Interviewer: The target is NapD protein from Planctomycetota, possibly a single domain of it: MPTSGLVITFESEISDRDELLRLLRADPMITVGVVQDNKCAIVLESDSKQQDREYWEWIRSLAGVADLQVAFIGFEEGPESEPPA

The starting antibody Fv, with heavy (HC) and light (LC) chains each numbered sequentially, is: VH: EVQLQESGPSLVKPSQTLSLTCSVTGDKITNRFWSWIRKFPGNKLEYMGYITLSGIAEYHPSLKSRISITRDTSKNQHYLQLSSVTTEDTATYYCANFFSDYWGEGTLVTVSA VL: DIVLTQSPATLSVTPGDSVSLSCRASQSISKALHWYQQKSHESPRLLIKYANKLLSGIPSRFSGSGSGTDFTLSINSVETEDFGMYFCQQGYLVPATFGGGTKLEIK

Predicted starting complex, target first:
């Protein structure tokens, strides 16, 4: 099961972060971390690389998101761990 | 190749619930986000809502009190239910993936007494 | 709701002409504007996403531009298969909304 750490950069001139965070927090595959300055870390735990890409594109499409970067790839002992594309 | 096909009744009486099925082939519905869009007479398009690959639905605010988007992953289908319909709900209903690069053929639903 | 106003409502041209279709948003939507084509009795077809990103398989005579409130779909040398309806759609704020369409027809 892939685990990826993502960093969302918010648009500086848009203050609708509450709705954006609500959408992210509603999803059981997403854990929202600390919001600091104009950035927010999240952890995405999906079932496949394809699902990761769907989530990345969806997050990039949300109002208030200026950028989305992959900060790390989760590694596990054994063959189940795969880096995000 | 992903393919989508809408199915359901073409005629629904006012106050009833409109129920449509989107059957998906070429991918698992758990791998994508899926949307429902309708086109009214006069070429007006309305985005009704979507369901995430984890099963969370988000709806157009004007429809929120009477719309439901759900899925059955074992049948690879997702569903639209619209309750308390009126003649103003007469439209062609489309299912599509969230990013709208795959569309069903659409199904005309008429709401009439 | 964000209102998208498309102009002109109808555009009559001869094959080979180059044309521009306008979409104006009631407030800034950054680049979150997408363009669709719909021919009679067909489903909509996505042409361009995020103002200027042409989808794979769409002819290169199509292009998009704009940001903020003013957006343009351009067709360089219209071909007979290009006649039909064109819609813009914003995905910036809920609810996502569509423009009223421009009909591209043969003169």
């Amino acid at each position: 099961m892939p685990t990826s750490g993502l960093v969302i950069t918010f648009e500086s001139e848009i203050s609708d972060r509450d709705e954006l965070l609500r959408l992210l927090r509603a999803d059981p595959m997403i854990t929202v971390g600390v919001v600091q300055d104009n950035k927010c870390a999240i952890v995405l735990e999906s079932d496949s690389k394809q699902q990761d890409r769907e989530y990345w594109e969806w997050i990039r499409s949300l109002a208030g998101v200026a950028d989305l970067q992959v900060a790390f790839i989760g590694f596990e002992e054994g063959p189940e761990s795969e880096p995000p594309a | 190749e992903v393919q989508l096909q809408e199915s359901g009744p073409s005629l629904v009486k006012p106050s009833q619930t409109l129920s449509l099925t989107c059957s998906v082939t070429g991918d698992k519905i758990t791998n994508r986000f899926w949307s429902w869009i309708r086109k009214f007479p006069g070429n007006k398009l309305e985005y009704m809502g979507y369901i995430t690959l984890s099963g969370i639905a988000e709806y157009h605010p004007s429809l929120k009190s009477r719309i439901s988007i759900t899925r059955d992953t074992s049948k690879n289908q997702h569903y639209l239910q619209l309750s308390s319909v009126t003649t103003e709900d007469t439209a062609t209903y489309y299912c599509a993936n969230f990013f709208s690069d795959y569309w069903g053929e659409g199904t005309l639903v008429t709401v009439s007494a | 709701d964000i209102v998208l106003t498309q102009s002109p409502a109808t555009l009559s041209v001869t094959p080979g002409d180059s044309v521009s279709l306008s979409c104006r948003a009631s407030q800034s939507i950054s680049k979150a504007l997408h363009w669709y084509q719909q021919k009679s009795h067909e489903s909509p077809r996505l042409l361009i996403k995020y103002a200027n990103k042409l989808l794979s398989g769409i002819p290169s005579r199509f292009s998009g531009s704009g940001s903020g409130t003013d957006f343009t779909l351009s067709i360089n040398s219209v071909e007979t298969e290009d006649f039909g309806m064109y819609f813009c759609q914003q995905g910036y704020l809920v609810p996502a909304t569509f423009g009223g369409g421009t009909k591209l027809e043969i003169k």

Designer: All structures and outcomes here are computed predictions, and none is confirmed by experiment.

Interviewer: What happens with methionine in place of HC Thr52, in CDR-H2?

Designer: The threonine only grazes target Asp27. With methionine, the modelled interface deteriorates. It reaches target Trp58, but hydrogen bonds from HC Asn31 to target Gln51 and HC Ser54 to target Asp27 disappear. The longer side chain probably displaces its neighbours.

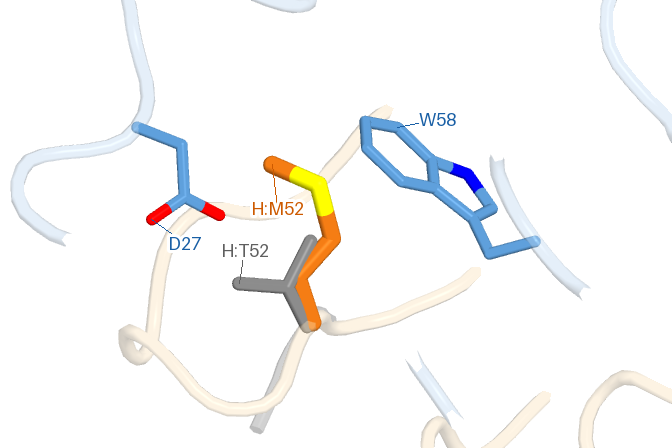
Methionine in place of HC Thr52 near target Asp27 and Trp58, with the old side chain gray, the new one orange and the target blue. These views use one predicted model apiece and draw its polar contacts as dashes; some don't hold up in repeat predictions, and the text doesn't count them.

Interviewer: And asparagine in place of LC Ala32, with lysine in place of LC Tyr92?

Designer: The CDR-L1 alanine has no consistent contact, and the CDR-L3 tyrosine brushes Glu11 and Ala63 in the target's loops. The modelled interface improves, making this mutant the baseline. LC Lys92 forms a salt bridge with Glu11 and a backbone hydrogen bond with Ala63, while LC Asn32 skims target Ser61. Charge pairing is a plausible cause, though neither replacement is tested alone.

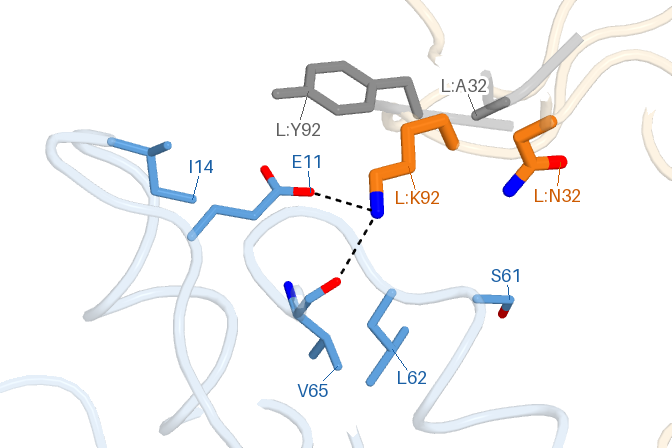
Asparagine in place of LC Ala32 and lysine in place of LC Tyr92, with target Glu11, Ser61 and Leu62.

Interviewer: What about lysine in place of HC Phe98?

Designer: This CDR-H3 ring rests against Trp58, on a target helix. Here the modelled interface deteriorates. Lysine makes only glancing contact with target Trp58 and Ser61, and a flexible, charged chain is probably a poor substitute for ring against ring.

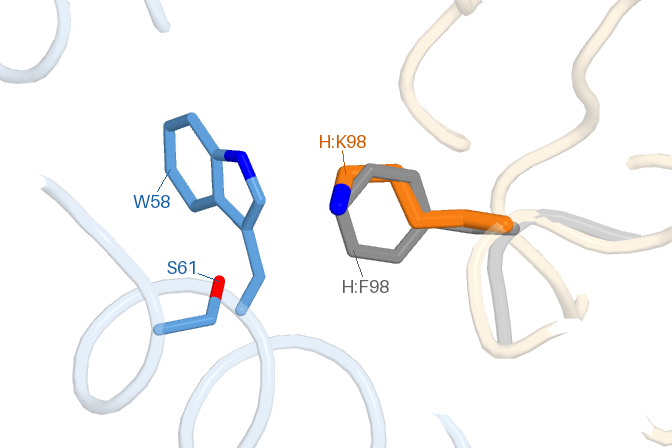
Lysine in place of HC Phe98, with target Trp58 and Ser61.

Interviewer: How does asparagine in place of HC Leu53 fare?

Designer: The leucine, in CDR-H2, lies against target Met29, Gln51, Glu54 and Tyr55. The modelled interface deteriorates sharply, and the antibody can no longer be placed reliably. With no contacts to read, I can only infer that this spot prefers a nonpolar side chain.

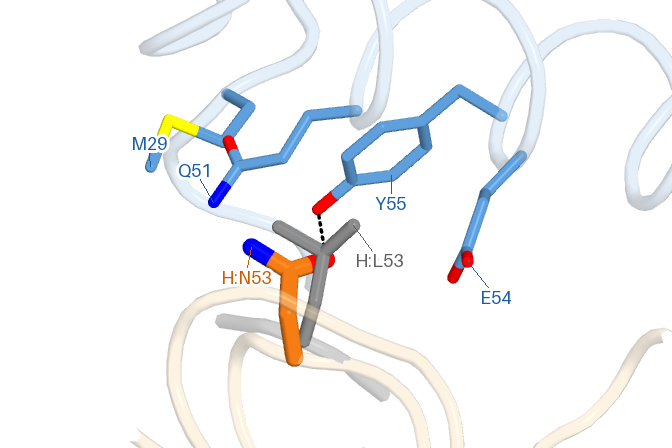
Asparagine in place of HC Leu53, with target Met29, Gln51, Glu54 and Tyr55.

Interviewer: Take histidine in place of HC Arg32.

Designer: That CDR-H1 arginine leans on target Glu54. The modelled interface is essentially unchanged, so the baseline stays. Histidine lightly touches target Gln50 and Glu54, suggesting that arginine is not essential in this setting.

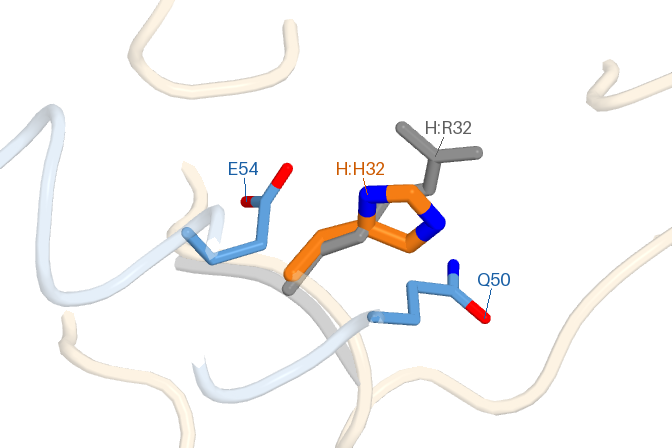
Histidine in place of HC Arg32, with target Gln50 and Glu54.

Interviewer: What of glycine in place of HC Phe33, plus valine in place of HC Thr52?

Designer: HC Phe33, in CDR-H1, sits against target Glu54, Tyr55 and Trp58, and its backbone hydrogen-bonds to Glu54. The threonine just reaches target Asp27. Together, the replacements make the modelled interface deteriorate greatly. Glycine keeps only a faint contact with Glu54, while valine meets Trp58. Removing the ring probably leaves a gap, but the two effects cannot be separated.

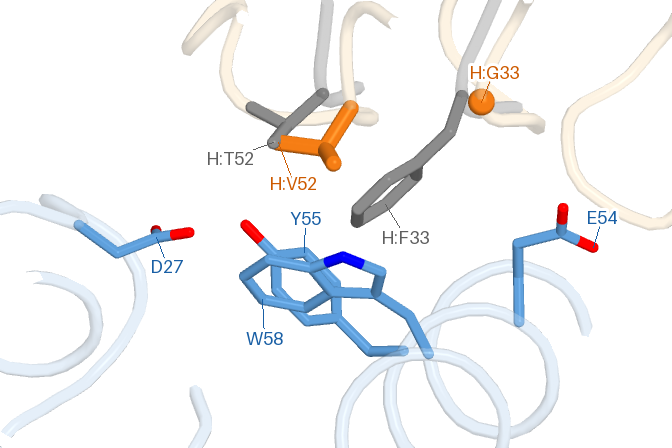
Glycine in place of HC Phe33 and valine in place of HC Thr52, with target Asp27, Glu54, Tyr55 and Trp58.

Interviewer: And tyrosine in place of HC Phe33?

Designer: This adds just a hydroxyl to the ring that contacts target Glu54, Tyr55 and Trp58. The modelled interface deteriorates steeply. Tyrosine keeps those contacts, although HC Leu53 loses target Met29 and LC Lys92 loses its bond to target Ala63. The contacts hardly explain so large a drop; perhaps the site cannot accommodate the hydroxyl.

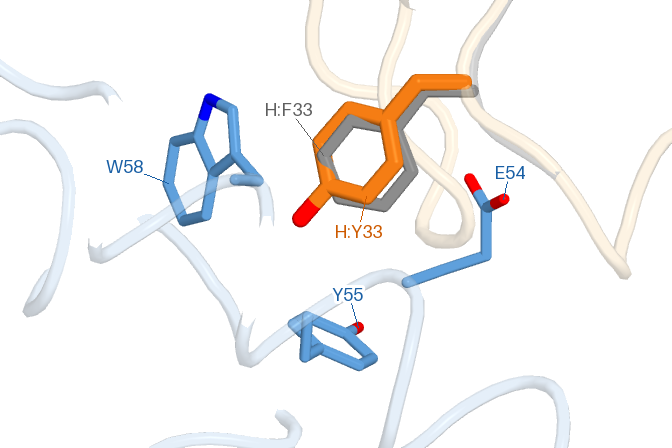
Tyrosine in place of HC Phe33, with target Glu54, Tyr55 and Trp58.

Interviewer: What does glutamine in place of LC Gly91 do?

Designer: The glycine, in CDR-L3, is at the edge of contact with target Ser61. The modelled interface holds about level, and the replacement is not kept. Glutamine touches Ser61 just as lightly, so there seems to be room here but little to grip.

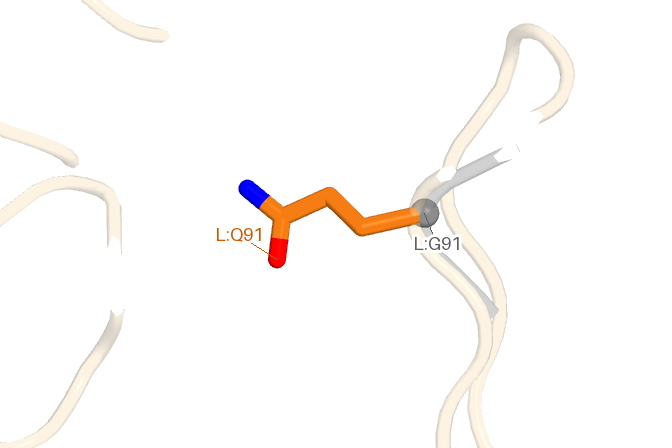
Glutamine in place of LC Gly91, with no target residue close enough to be drawn.

Interviewer: Consider aspartate in place of HC Thr52.

Designer: The threonine's only contact is that faint one with target Asp27. For this mutant the modelled interface deteriorates severely, leaving no trustworthy arrangement of the complex. Repulsion between the two aspartates is a likely reason. Together with the methionine result, this suggests the position needs something small and uncharged.

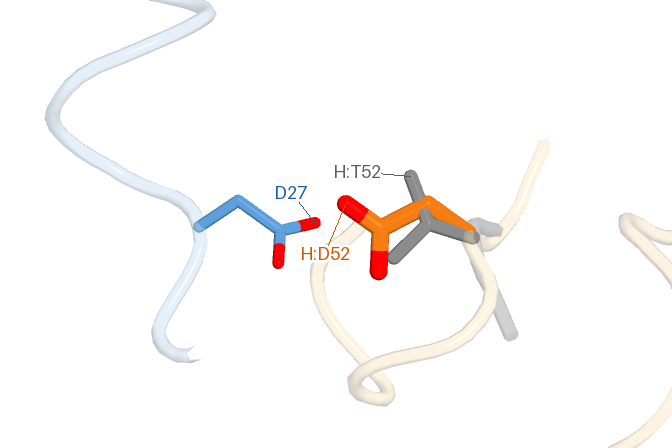
Aspartate in place of HC Thr52, laid onto the baseline's pose near target Asp27.

Interviewer: How about glycine in place of HC Ser54, with methionine in place of HC Phe98?

Designer: The CDR-H2 serine hydrogen-bonds to target Asp27 and Tyr55 and contacts target Pro28; the phenylalanine lies on target Trp58. The modelled interface deteriorates by a wide margin. Glycine offers only a backbone bond to Tyr55, while methionine still meets Trp58. Hydrogen bonds from HC Asp27 to target Gln50 and HC Asn31 to target Gln51 also vanish. A looser loop, the missing ring or both could be responsible.

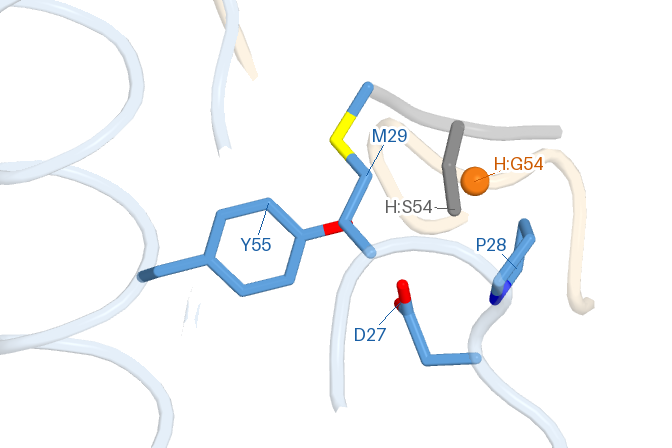
Glycine in place of HC Ser54, with target Asp27, Pro28, Met29 and Tyr55.

Interviewer: And tyrosine in place of HC Arg32, alongside tyrosine in place of LC Leu93?

Designer: The arginine rests on target Glu54, and the CDR-L3 leucine scarcely reaches target Ala63. With this pair, the modelled interface deteriorates. LC Tyr93 settles against Ala63, but HC Tyr32 only brushes target Gln50 and Glu54, and the CDR-H1 hydrogen bonds from HC Asp27 and HC Asn31 are lost. The bulky ring may disturb that loop, though either replacement could contribute.

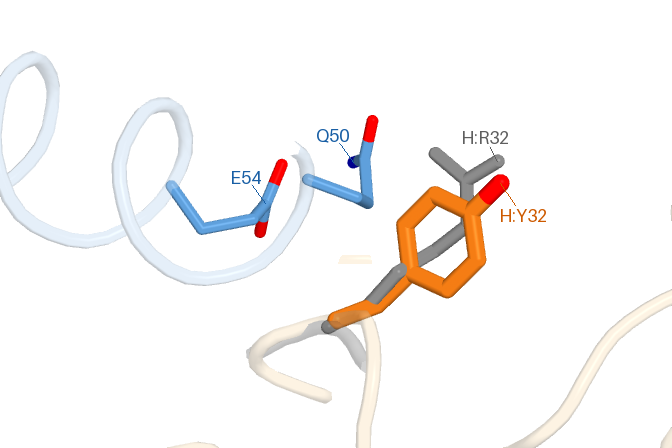
Tyrosine in place of HC Arg32, with target Gln50 and Glu54.

Interviewer: What follows from glycine in place of HC Arg32?

Designer: That removes the side chain lying on target Glu54, and the modelled interface deteriorates. Glycine hardly contacts Glu54, and both the HC Phe33 backbone bond and the HC Leu53 contact with that residue go. Since histidine is tolerated, I suspect that having a side chain to steady the loop matters more than charge.

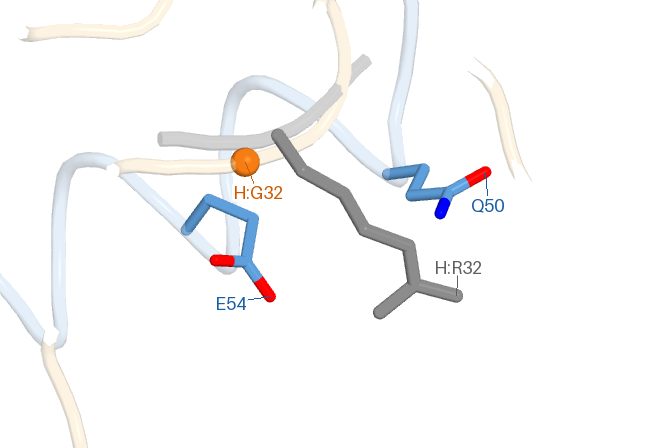
Glycine in place of HC Arg32, with target Gln50 and Glu54.

Interviewer: What about proline in place of HC Leu53?

Designer: The leucine spans target Met29, Gln51, Glu54 and Tyr55. The modelled interface improves, and this mutant becomes the baseline. Proline contacts only Gln51 and Tyr55, and HC Asn31 loses its bond to Gln51, but HC Arg32 gains a salt bridge with Glu54. Unlike asparagine, proline keeps the spot nonpolar, and its compact ring may stiffen the loop and leave Glu54 more accessible.

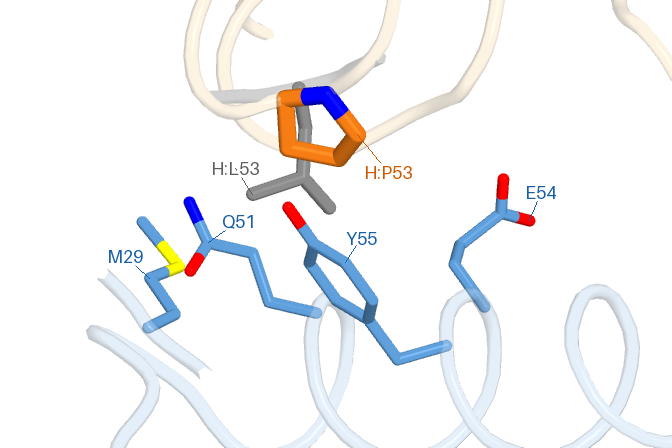
Proline in place of HC Leu53, with target Met29, Gln51, Glu54 and Tyr55.

Interviewer: How does asparagine in place of HC Tyr50 turn out?

Designer: This CDR-H2 tyrosine both lies against target Trp58 and hydrogen-bonds to it. The modelled interface deteriorates heavily. Asparagine barely reaches Trp58, the antibody shifts, and HC Glu58 loses its salt bridge with target Arg22. New hydrogen bonds elsewhere do not compensate, which suggests the tyrosine anchors the antibody's orientation.

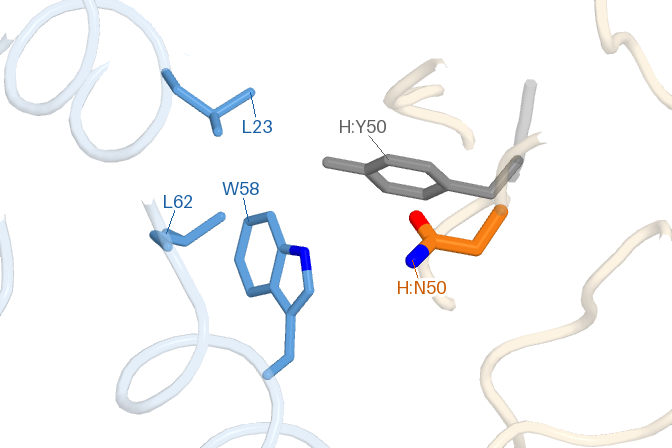
Asparagine in place of HC Tyr50, with target Leu23, Trp58 and Leu62.

Interviewer: And alanine in place of HC Ser54?

Designer: The serine bonds to target Asp27 and Tyr55 and touches target Pro28. The modelled interface barely changes, so the baseline stands. Alanine keeps the Pro28 contact without those hydrogen bonds, implying that the hydroxyl contributes little here.

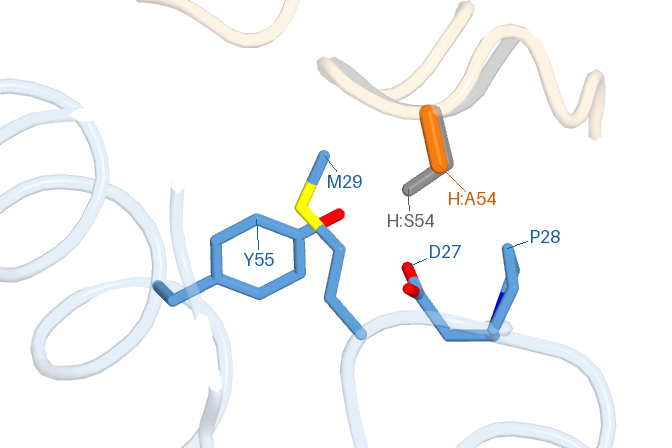
Alanine in place of HC Ser54, with target Asp27, Pro28, Met29 and Tyr55.

Interviewer: Which design comes out best overall?

Designer: The one carrying LC Asn32, LC Lys92 and HC Pro53. Its modelled interface is confidently predicted and improves greatly on the start. Its sequence is: VH: EVQLQESGPSLVKPSQTLSLTCSVTGDKITNRFWSWIRKFPGNKLEYMGYITPSGIAEYHPSLKSRISITRDTSKNQHYLQLSSVTTEDTATYYCANFFSDYWGEGTLVTVSA VL: DIVLTQSPATLSVTPGDSVSLSCRASQSISKNLHWYQQKSHESPRLLIKYANKLLSGIPSRFSGSGSGTDFTLSINSVETEDFGMYFCQQGKLVPATFGGGTKLEIK

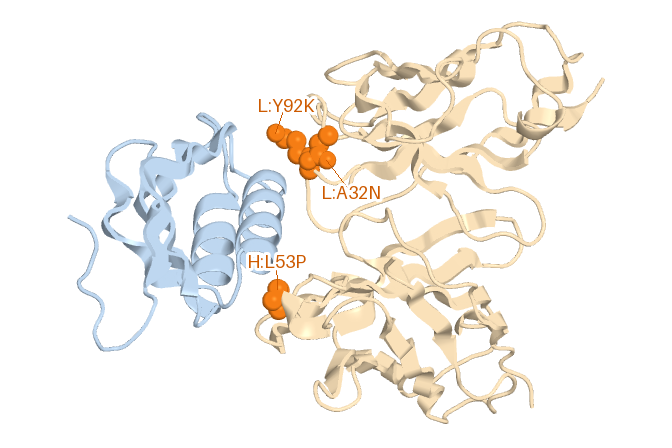
The whole final complex, with the target pale blue, the binder pale orange and the side chains that differ from the start as orange spheres.

Interviewer: So what does this target want from a binder?

Designer: The predictions favor aromatic rings around the target helix bearing Glu54, Tyr55 and Trp58. These come from HC Phe33, HC Tyr50 and HC Phe98, alongside HC Phe99, which is never varied. They also favor compact, nonpolar proline at HC 53, and small, uncharged side chains at HC 52 and HC 54. Complementary charges surround this core: LC Lys92 with target Glu11, HC Arg32 with target Glu54, and HC Glu58 with target Arg22.

They disfavor shrinking the rings, a hydroxyl at HC 33, lysine at HC 98, length or negative charge at HC 52, asparagine at HC 53 and glycine at HC 32.